Side-chain changes in a minibinder against a Sphingobacterium DUF7674 protein

The target was a DUF7674 domain-containing protein from Sphingobacterium.

Target sequence: MKKLNRYRAGMYLVFHYREIRLELNQLIRQHNFAGALQAIINYLRSLTADHRVDELCRHIYFVGTLYRRGNHYVRYIIENLFVRSLAGMRRICSPHEWTLVENRLPLSFLEIQWKQQHLFI

Starting minibinder sequence: MSRRERRRRQLETAIRQKKRIIAKLDKKIAKAEAKGEKGAAKRKLLEQLREKFQQKVAADEAELRAL

Folding the sequences together gives this model.
């Protein structure tokens, strides 16, 4: 079973995020997976500011599927860049909106967030 | 649909989603317990997360009863 490397995971991102596809493709062709994820984070923050919560949840779930399939590098970048960025999206959400997002987070992301908060570690 | 009926449906959906999360956590906790000492740190983290969601369910159920 072969895990996704940064290029293959990046091409899934390019295919999935049509609105920013040109920017993502340029970053992935340069092997800049972290930069591509930052561009996606910026895009998702704009969705959050527009109160497009269902769409936000679907995109977070998609990144969760890449986390499960990714190699060590892909998982490391998602955990330490993408999952950490969810705190910023929480600050934009109303409390009700964040409840909807949290209830739909991938279980692995809930575990990562809990560990990152350093409770009982 | 009235405002109260909308809130009732929202709470029922949220409760179902959280109970599904708790069920998934119970499965992972059992797997971590089966690993003995190797799984102890993960088991503890998962149990804390489970308690968080159980408290959220209790709060949702209390609000639902008050509608």
């Amino acid at each position: 079973m072969k895990k996704l490397n940064r290029y293959r995971a990046g091409m899934y991102l390019v295919f999935h995020y049509r609105e920013i596809r040109l920017e993502l493709n340029q970053l992935i062709r340069q092997h800049n997976f972290a930069g591509a994820l930052q561009a996606i984070i910026n895009y998702l923050r704009s969705l959050t500011a527009d109160h497009r919560v269902d769409e936000l949840c679907r995109h977070i779930y998609f990144v969760g599927t890449l986390y499960r399939r990714g190699n060590h590098y892909v998982r490391y970048i998602i955990e330490n860049l993408f999952v950490r960025s969810l705190a910023g999206m929480r600050r934009i959400c109303s409390p009700h909106e964040w409840t909807l997002v949290e209830n739909r987070l991938p279980l692995s992301f809930l575990e990562i967030q809990w560990k990152q908060q350093h409770l009982f570690i | 649909m009235s405002r109260r009926e909308r809130r009732r449906r929202q709470l029922e959906t949220a409760i179902r989603q959280k109970k599904r999360i708790i069920a998934k956590l119970d499965k992972k906790i059992a797997k971590a317990e089966a690993k003995g000492e190797k799984g102890a740190a993960k088991r503890k983290l998962l149990e804390q997360l489970r308690e968080k969601f159980q408290q959220k369910v209790a709060a949702d159920e209390a609000e639902l009863r008050a509608l």

Nothing was measured at the bench; all structures and effects on binding are a model's predictions.

1. Changing A to Q at position 14, in the binder's first helix, improved predicted binding. The alanine had only grazed the target's N103, whereas the glutamine lay against the target's T99. The longer side chain probably reached surface that a methyl group could not, and this variant became the working design.

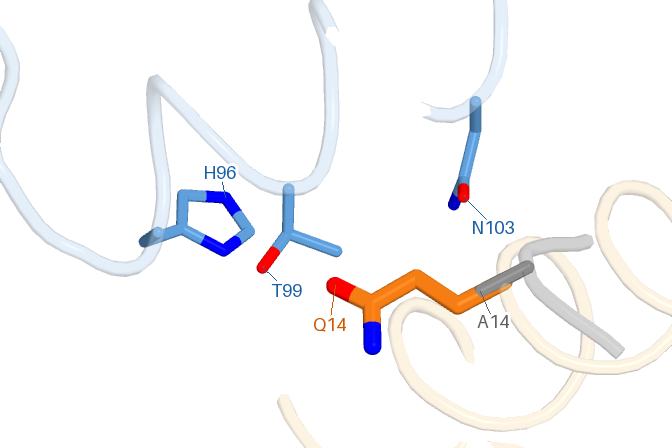
A to Q at position 14, with the old side chain gray, the new one orange, and target residues H96, T99 and N103 blue. The close-ups each come from a single predicted structure, whose polar contacts are dashed; the discussion ignores those that don't recur across predictions.

2. In the second helix, K to Y at position 52 was predicted to be beneficial and was kept. The lysine had formed a salt bridge with the target's E102 and rested against its W114. The tyrosine packed against both and hydrogen-bonded to E102, although binder K56 also lost its salt bridge to that glutamate. A broad ring with a polar tip apparently suited this spot well enough to outweigh both ion pairs.

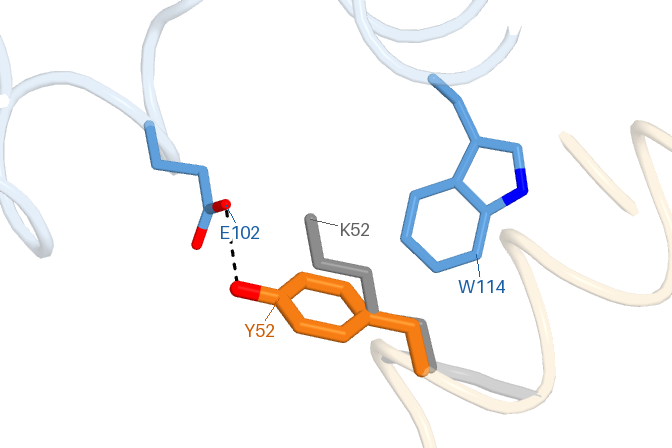
K to Y at position 52, with target residues E102 and W114.

3. Next door, F to L at position 53 greatly reduced predicted binding and was discarded. The phenylalanine had lain against E102 and L110 of the target. The variant could not be placed reliably, so its contacts were unknown, but the smaller leucine may have failed to fill the space the ring occupied.

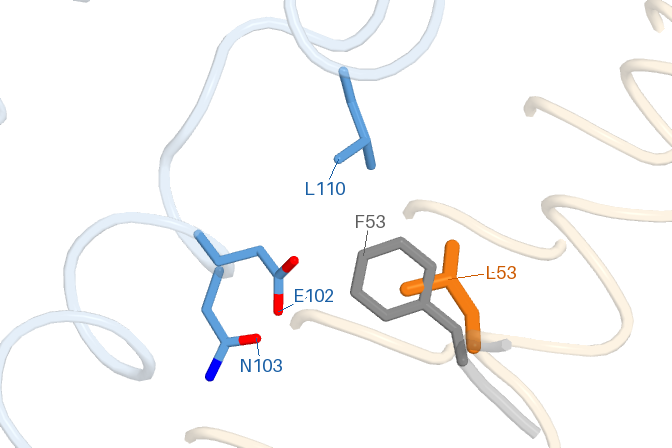
F to L at position 53, with target residues E102, N103 and L110.

4. The change of L to V at position 46, in the second helix, was predicted to be neutral, and the leucine stayed. Valine scarcely reached the target's E111, against which leucine had packed. Binder L45 also came off E111, while binder Q10 picked up the target's H96. Close packing from position 46 seemed dispensable.

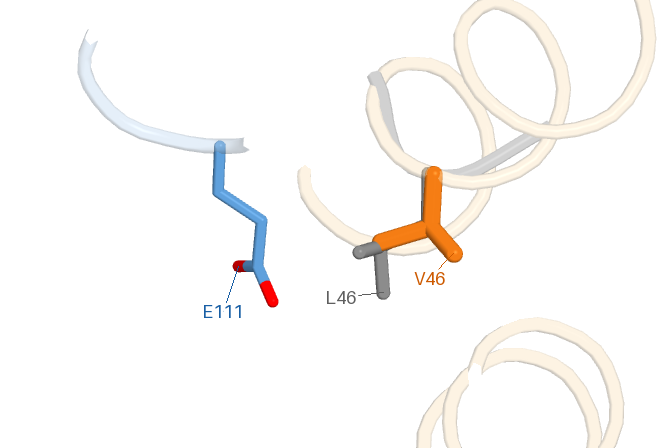
L to V at position 46, beside target residue E111.

5. At the same site, L to H at position 46 left predicted binding unchanged and was not kept. Histidine retained the packing on the target's E111 and added a hydrogen bond, but binder K28 and K42 lost their salt bridges to it. Binder Q10 and Q14 meanwhile engaged the target's H96, so gains and losses may have cancelled.

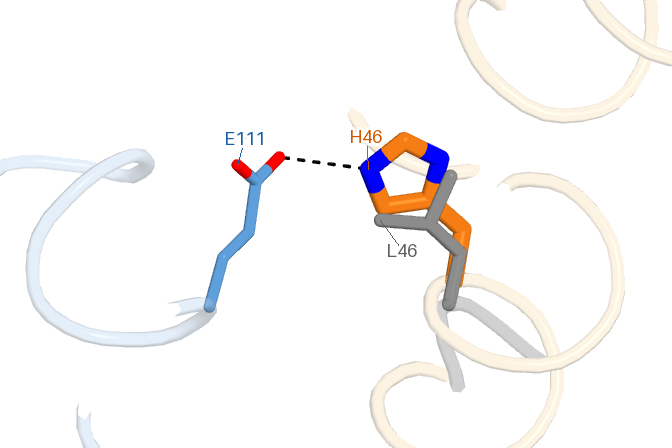
L to H at position 46, beside target residue E111.

6. With K to Q at position 18, in the first helix, the variant outperformed the working design in silico and replaced it. The lysine had packed against the target's N103, yet the glutamine only brushed T99 and N103. The benefit may have been indirect: binder Q10 settled against the target's H96, and binder K56 recovered its salt bridge to E102.

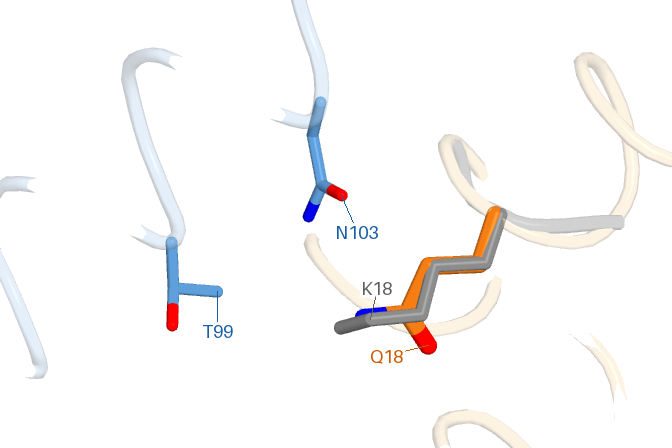
K to Q at position 18, with target residues T99 and N103.

7. Further along that helix, K to L at position 24 made no appreciable difference to predicted binding and was left behind. Both side chains merely skimmed the target's L107, and binder Q10 lost its packing on H96. The position probably lay too far out for added hydrophobicity to help.

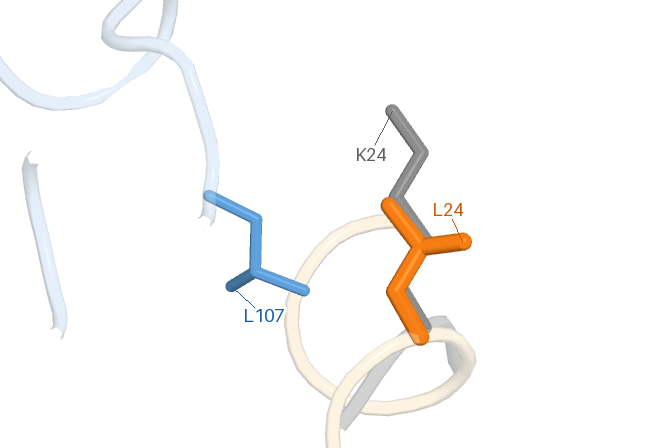
K to L at position 24, near target residue L107.

8. Changing K to N at position 28, also in the first helix, was neutral by the score and was not adopted. The lysine had packed against the target's L107 and E111 and formed a salt bridge with the latter. Asparagine kept only a glancing contact with L107, suggesting that the ion pair contributed little, as is common where water competes for the charges.

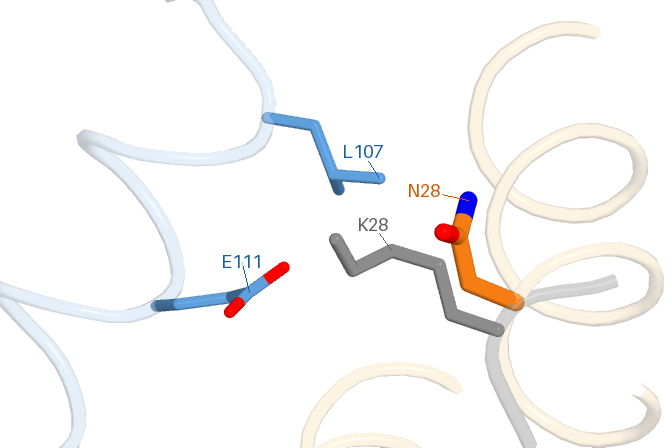
K to N at position 28, with target residues L107 and E111.

9. The variant with L to F at position 49, in the second helix, was far less likely to bind, by the model, and was rejected. Phenylalanine met the same target residues as leucine: L110, E111 and W114. Around it, however, binder L45 came away from K115, L46 from E111, and K28 lost its salt bridge, while Q14 gained a hydrogen bond to H96. The ring plausibly crowded a site that leucine already filled.

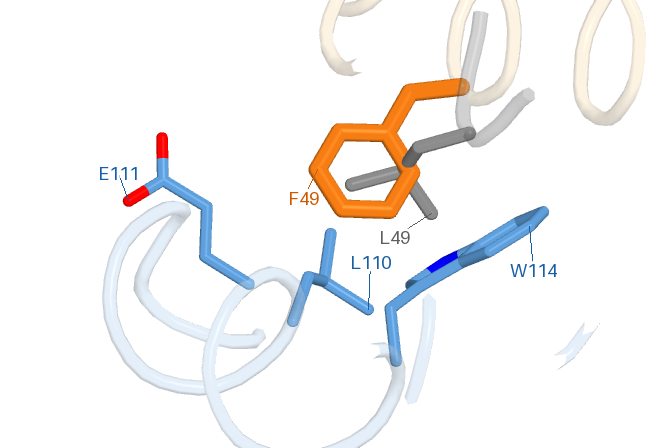
L to F at position 49, with target residues L110, E111 and W114.

10. One turn earlier, L to Q at position 45 left predicted binding about the same, and the leucine was retained. It had spanned the target's E111, W114 and K115, whereas glutamine held only K115. That tolerance suggested that a hydrophobic side chain was not essential here.

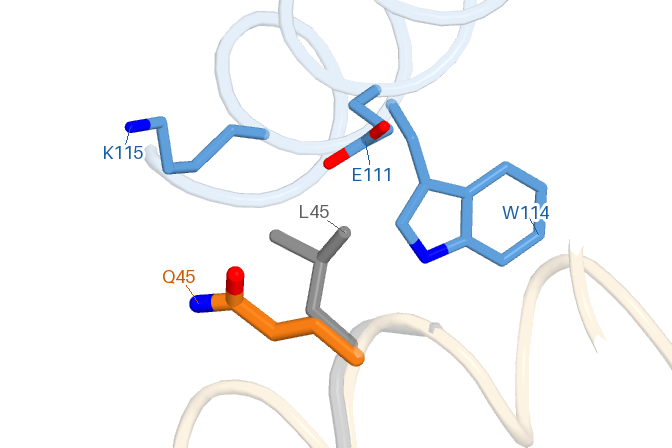
L to Q at position 45, with target residues E111, W114 and K115.

11. Near the binder's N terminus, R to N at position 7 was predicted to be neutral and was not carried forward. The arginine had made marginal contact with the target's H96, and asparagine made none that persisted, consistent with a position at the fringe of the interface.

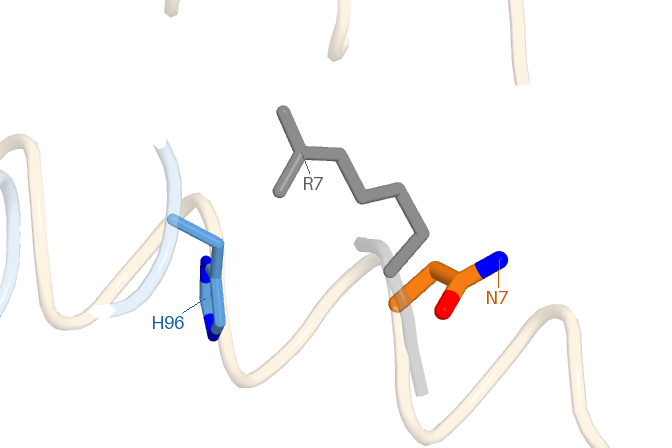
R to N at position 7, near target residue H96.

12. Changing Q to R at position 18 gave a variant level with the working design in silico, so the glutamine stayed. Where glutamine had hardly met the target, arginine packed against N103 and hydrogen-bonded to it, but binder K56 lost its salt bridge to E102. Since arginine was tolerated, removal of positive charge alone was unlikely to explain the gain in trial 6.

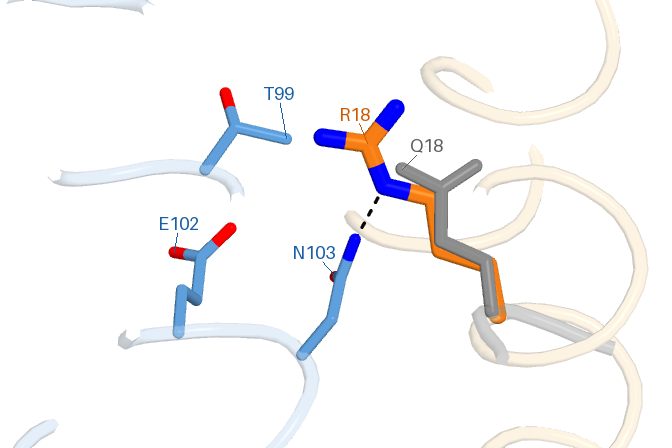
Q to R at position 18, with target residues T99, E102 and N103.

13. Predicted binding was unchanged by K to R at position 28, which was set aside. Arginine preserved the packing on the target's L107 and the salt bridge to E111, though it no longer packed against that glutamate. With lysine, asparagine and arginine all comparable, the position appeared permissive.

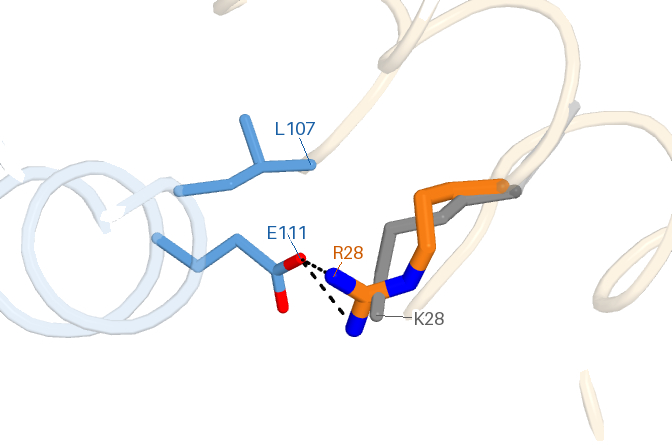
K to R at position 28, with target residues L107 and E111.

14. The change of L to H at position 46 came up again, now with Q18 present, and was again predicted to be neutral. Histidine added a hydrogen bond to the existing packing on the target's E111, and binder Q14 gained one to H96, while binder K28 lost its salt bridge. This looked like an even exchange of polar partners, and the leucine remained.

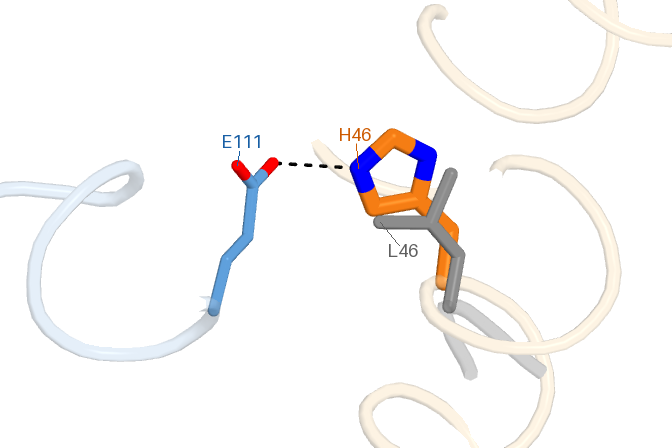
L to H at position 46, shown with target residue E111.

15. In the first helix, Q to S at position 10 was equivalent by the score and was not kept. Glutamine had rested on the target's H96, which the short serine could hardly reach. The contact thus seemed to be worth little, weakening it as an explanation for trial 6.

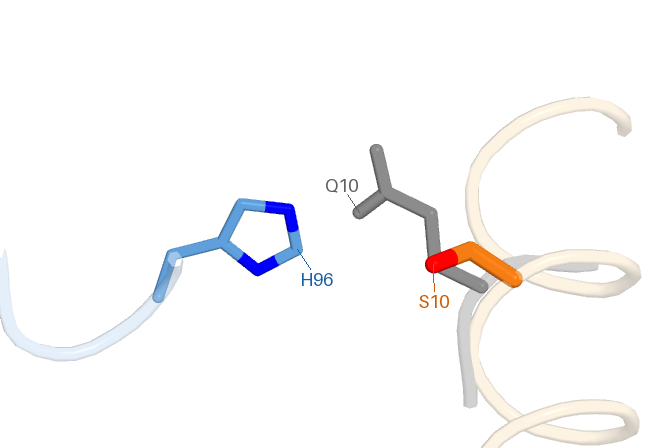
Q to S at position 10, beside target residue H96.

16. In the second helix, K to E at position 56 was predicted to be strongly deleterious and was dropped. The lysine had paired with the target's E102, and the variant yielded no trustworthy binding geometry. That salt bridge had vanished without a net penalty in trials 2 and 12, so repulsion between the two glutamates was a likelier cause than loss of the bridge alone.

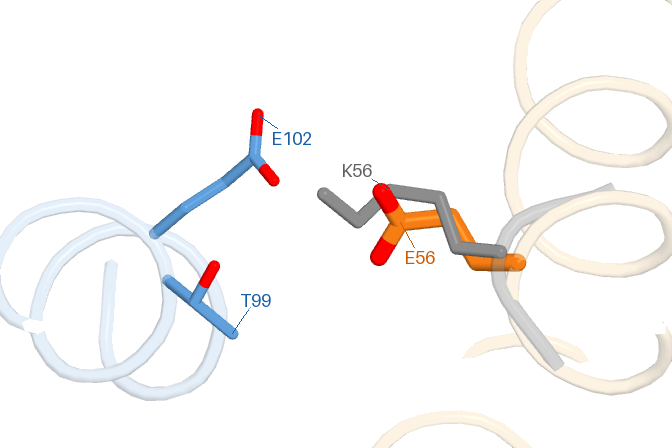
K to E at position 56, with the variant laid onto the earlier design's pose near target residues T99 and E102.

17. With Y to T at position 52, the variant underperformed in silico, and the tyrosine stayed. Threonine still met the target's W114 but gave up both the packing and the hydrogen bond with E102. Its hydroxyl presumably sat too close to the backbone to stand in for that of tyrosine.

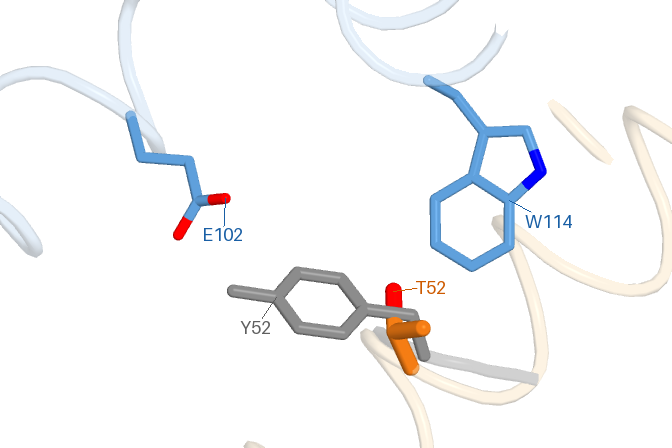
Y to T at position 52, with target residues E102 and W114.

18. Changing L to V at position 25, in the first helix, left predicted binding much as it was, and the working design stood. Leucine's packing on the target's L107 dwindled to a light touch, binder L49 came off E111, and binder K56 lost its salt bridge. The interface could apparently absorb this much loosening.

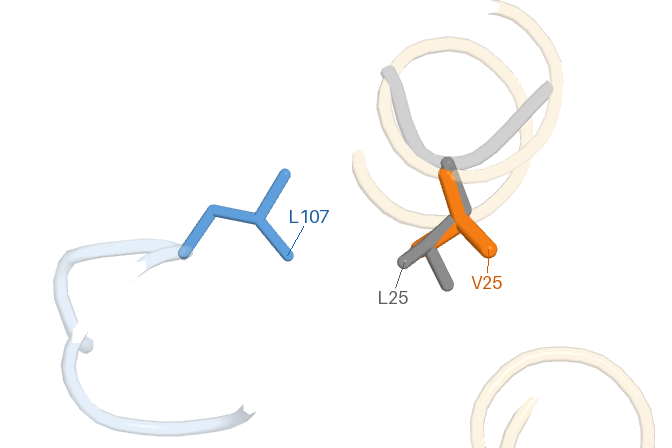
L to V at position 25, beside target residue L107.

19. The variant with Y to I at position 52 was far inferior by the score and was rejected. Tyrosine had spanned the target's E102 and W114, but with isoleucine the model found no dependable arrangement of the complex. Isoleucine is short, β-branched and has no polar group to offer E102, which may have mattered, although no contacts were available to show why it fell further than threonine.

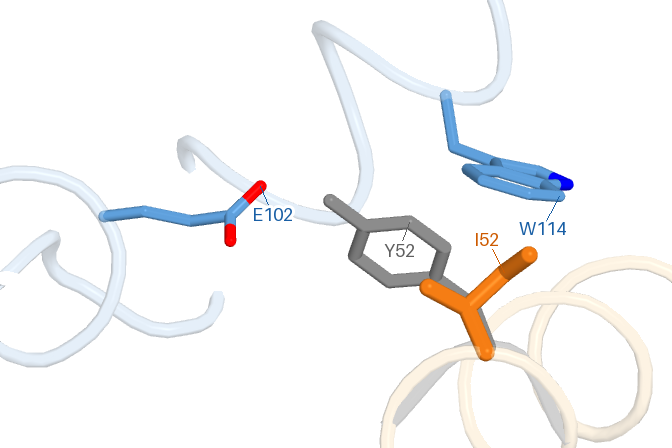
Y to I at position 52, with the variant laid onto the earlier design's pose near target residues E102 and W114.

The best design overall was the one from trial 6, carrying A to Q at position 14, K to Q at position 18 and K to Y at position 52. By the model, it was far more likely to bind than the starting design, and its interface was predicted with confidence.

Final sequence: MSRRERRRRQLETQIRQQKRIIAKLDKKIAKAEAKGEKGAAKRKLLEQLREYFQQKVAADEAELRAL

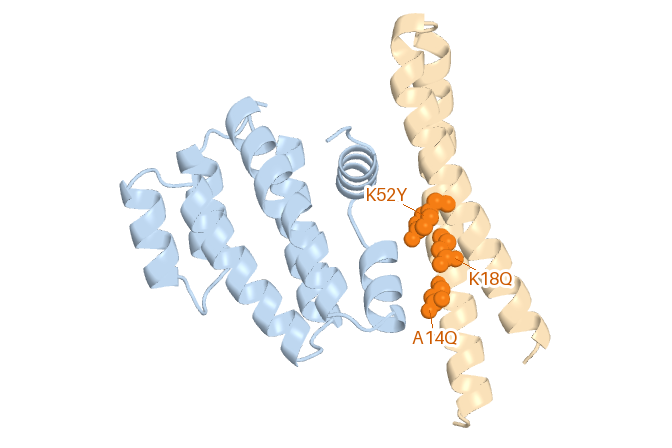
The whole final complex, with the target pale blue, the binder pale orange and the side chains that differ from the start as orange spheres.

The predictions favored a close fit between the binder's second helix and the target's E102, L110 and W114. Position 49 did better with leucine than with a ring, while position 53 needed its phenylalanine, so shape seemed to count as well as hydrophobicity. Position 52 preferred tyrosine, which could lie against W114 while hydrogen-bonding to E102, and position 56 strongly preferred lysine to glutamate. On the first helix, glutamine was favored over alanine at position 14, where it reached the target's T99, and over lysine at position 18, where arginine did about as well and the contacts gave no clear reason.

Binder positions 7, 10, 24, 25, 28, 45 and 46 tolerated the single changes tried, and rearranging polar contacts around the target's H96 and E111 brought no predicted gain. Binder Q17, I21, K42 and Q48 also contacted the target but were never varied. The changes to avoid, on these predictions, were extra bulk at position 49, a short β-branched residue at 52, loss of the ring at 53, and a negative charge at 56 facing the target's E102.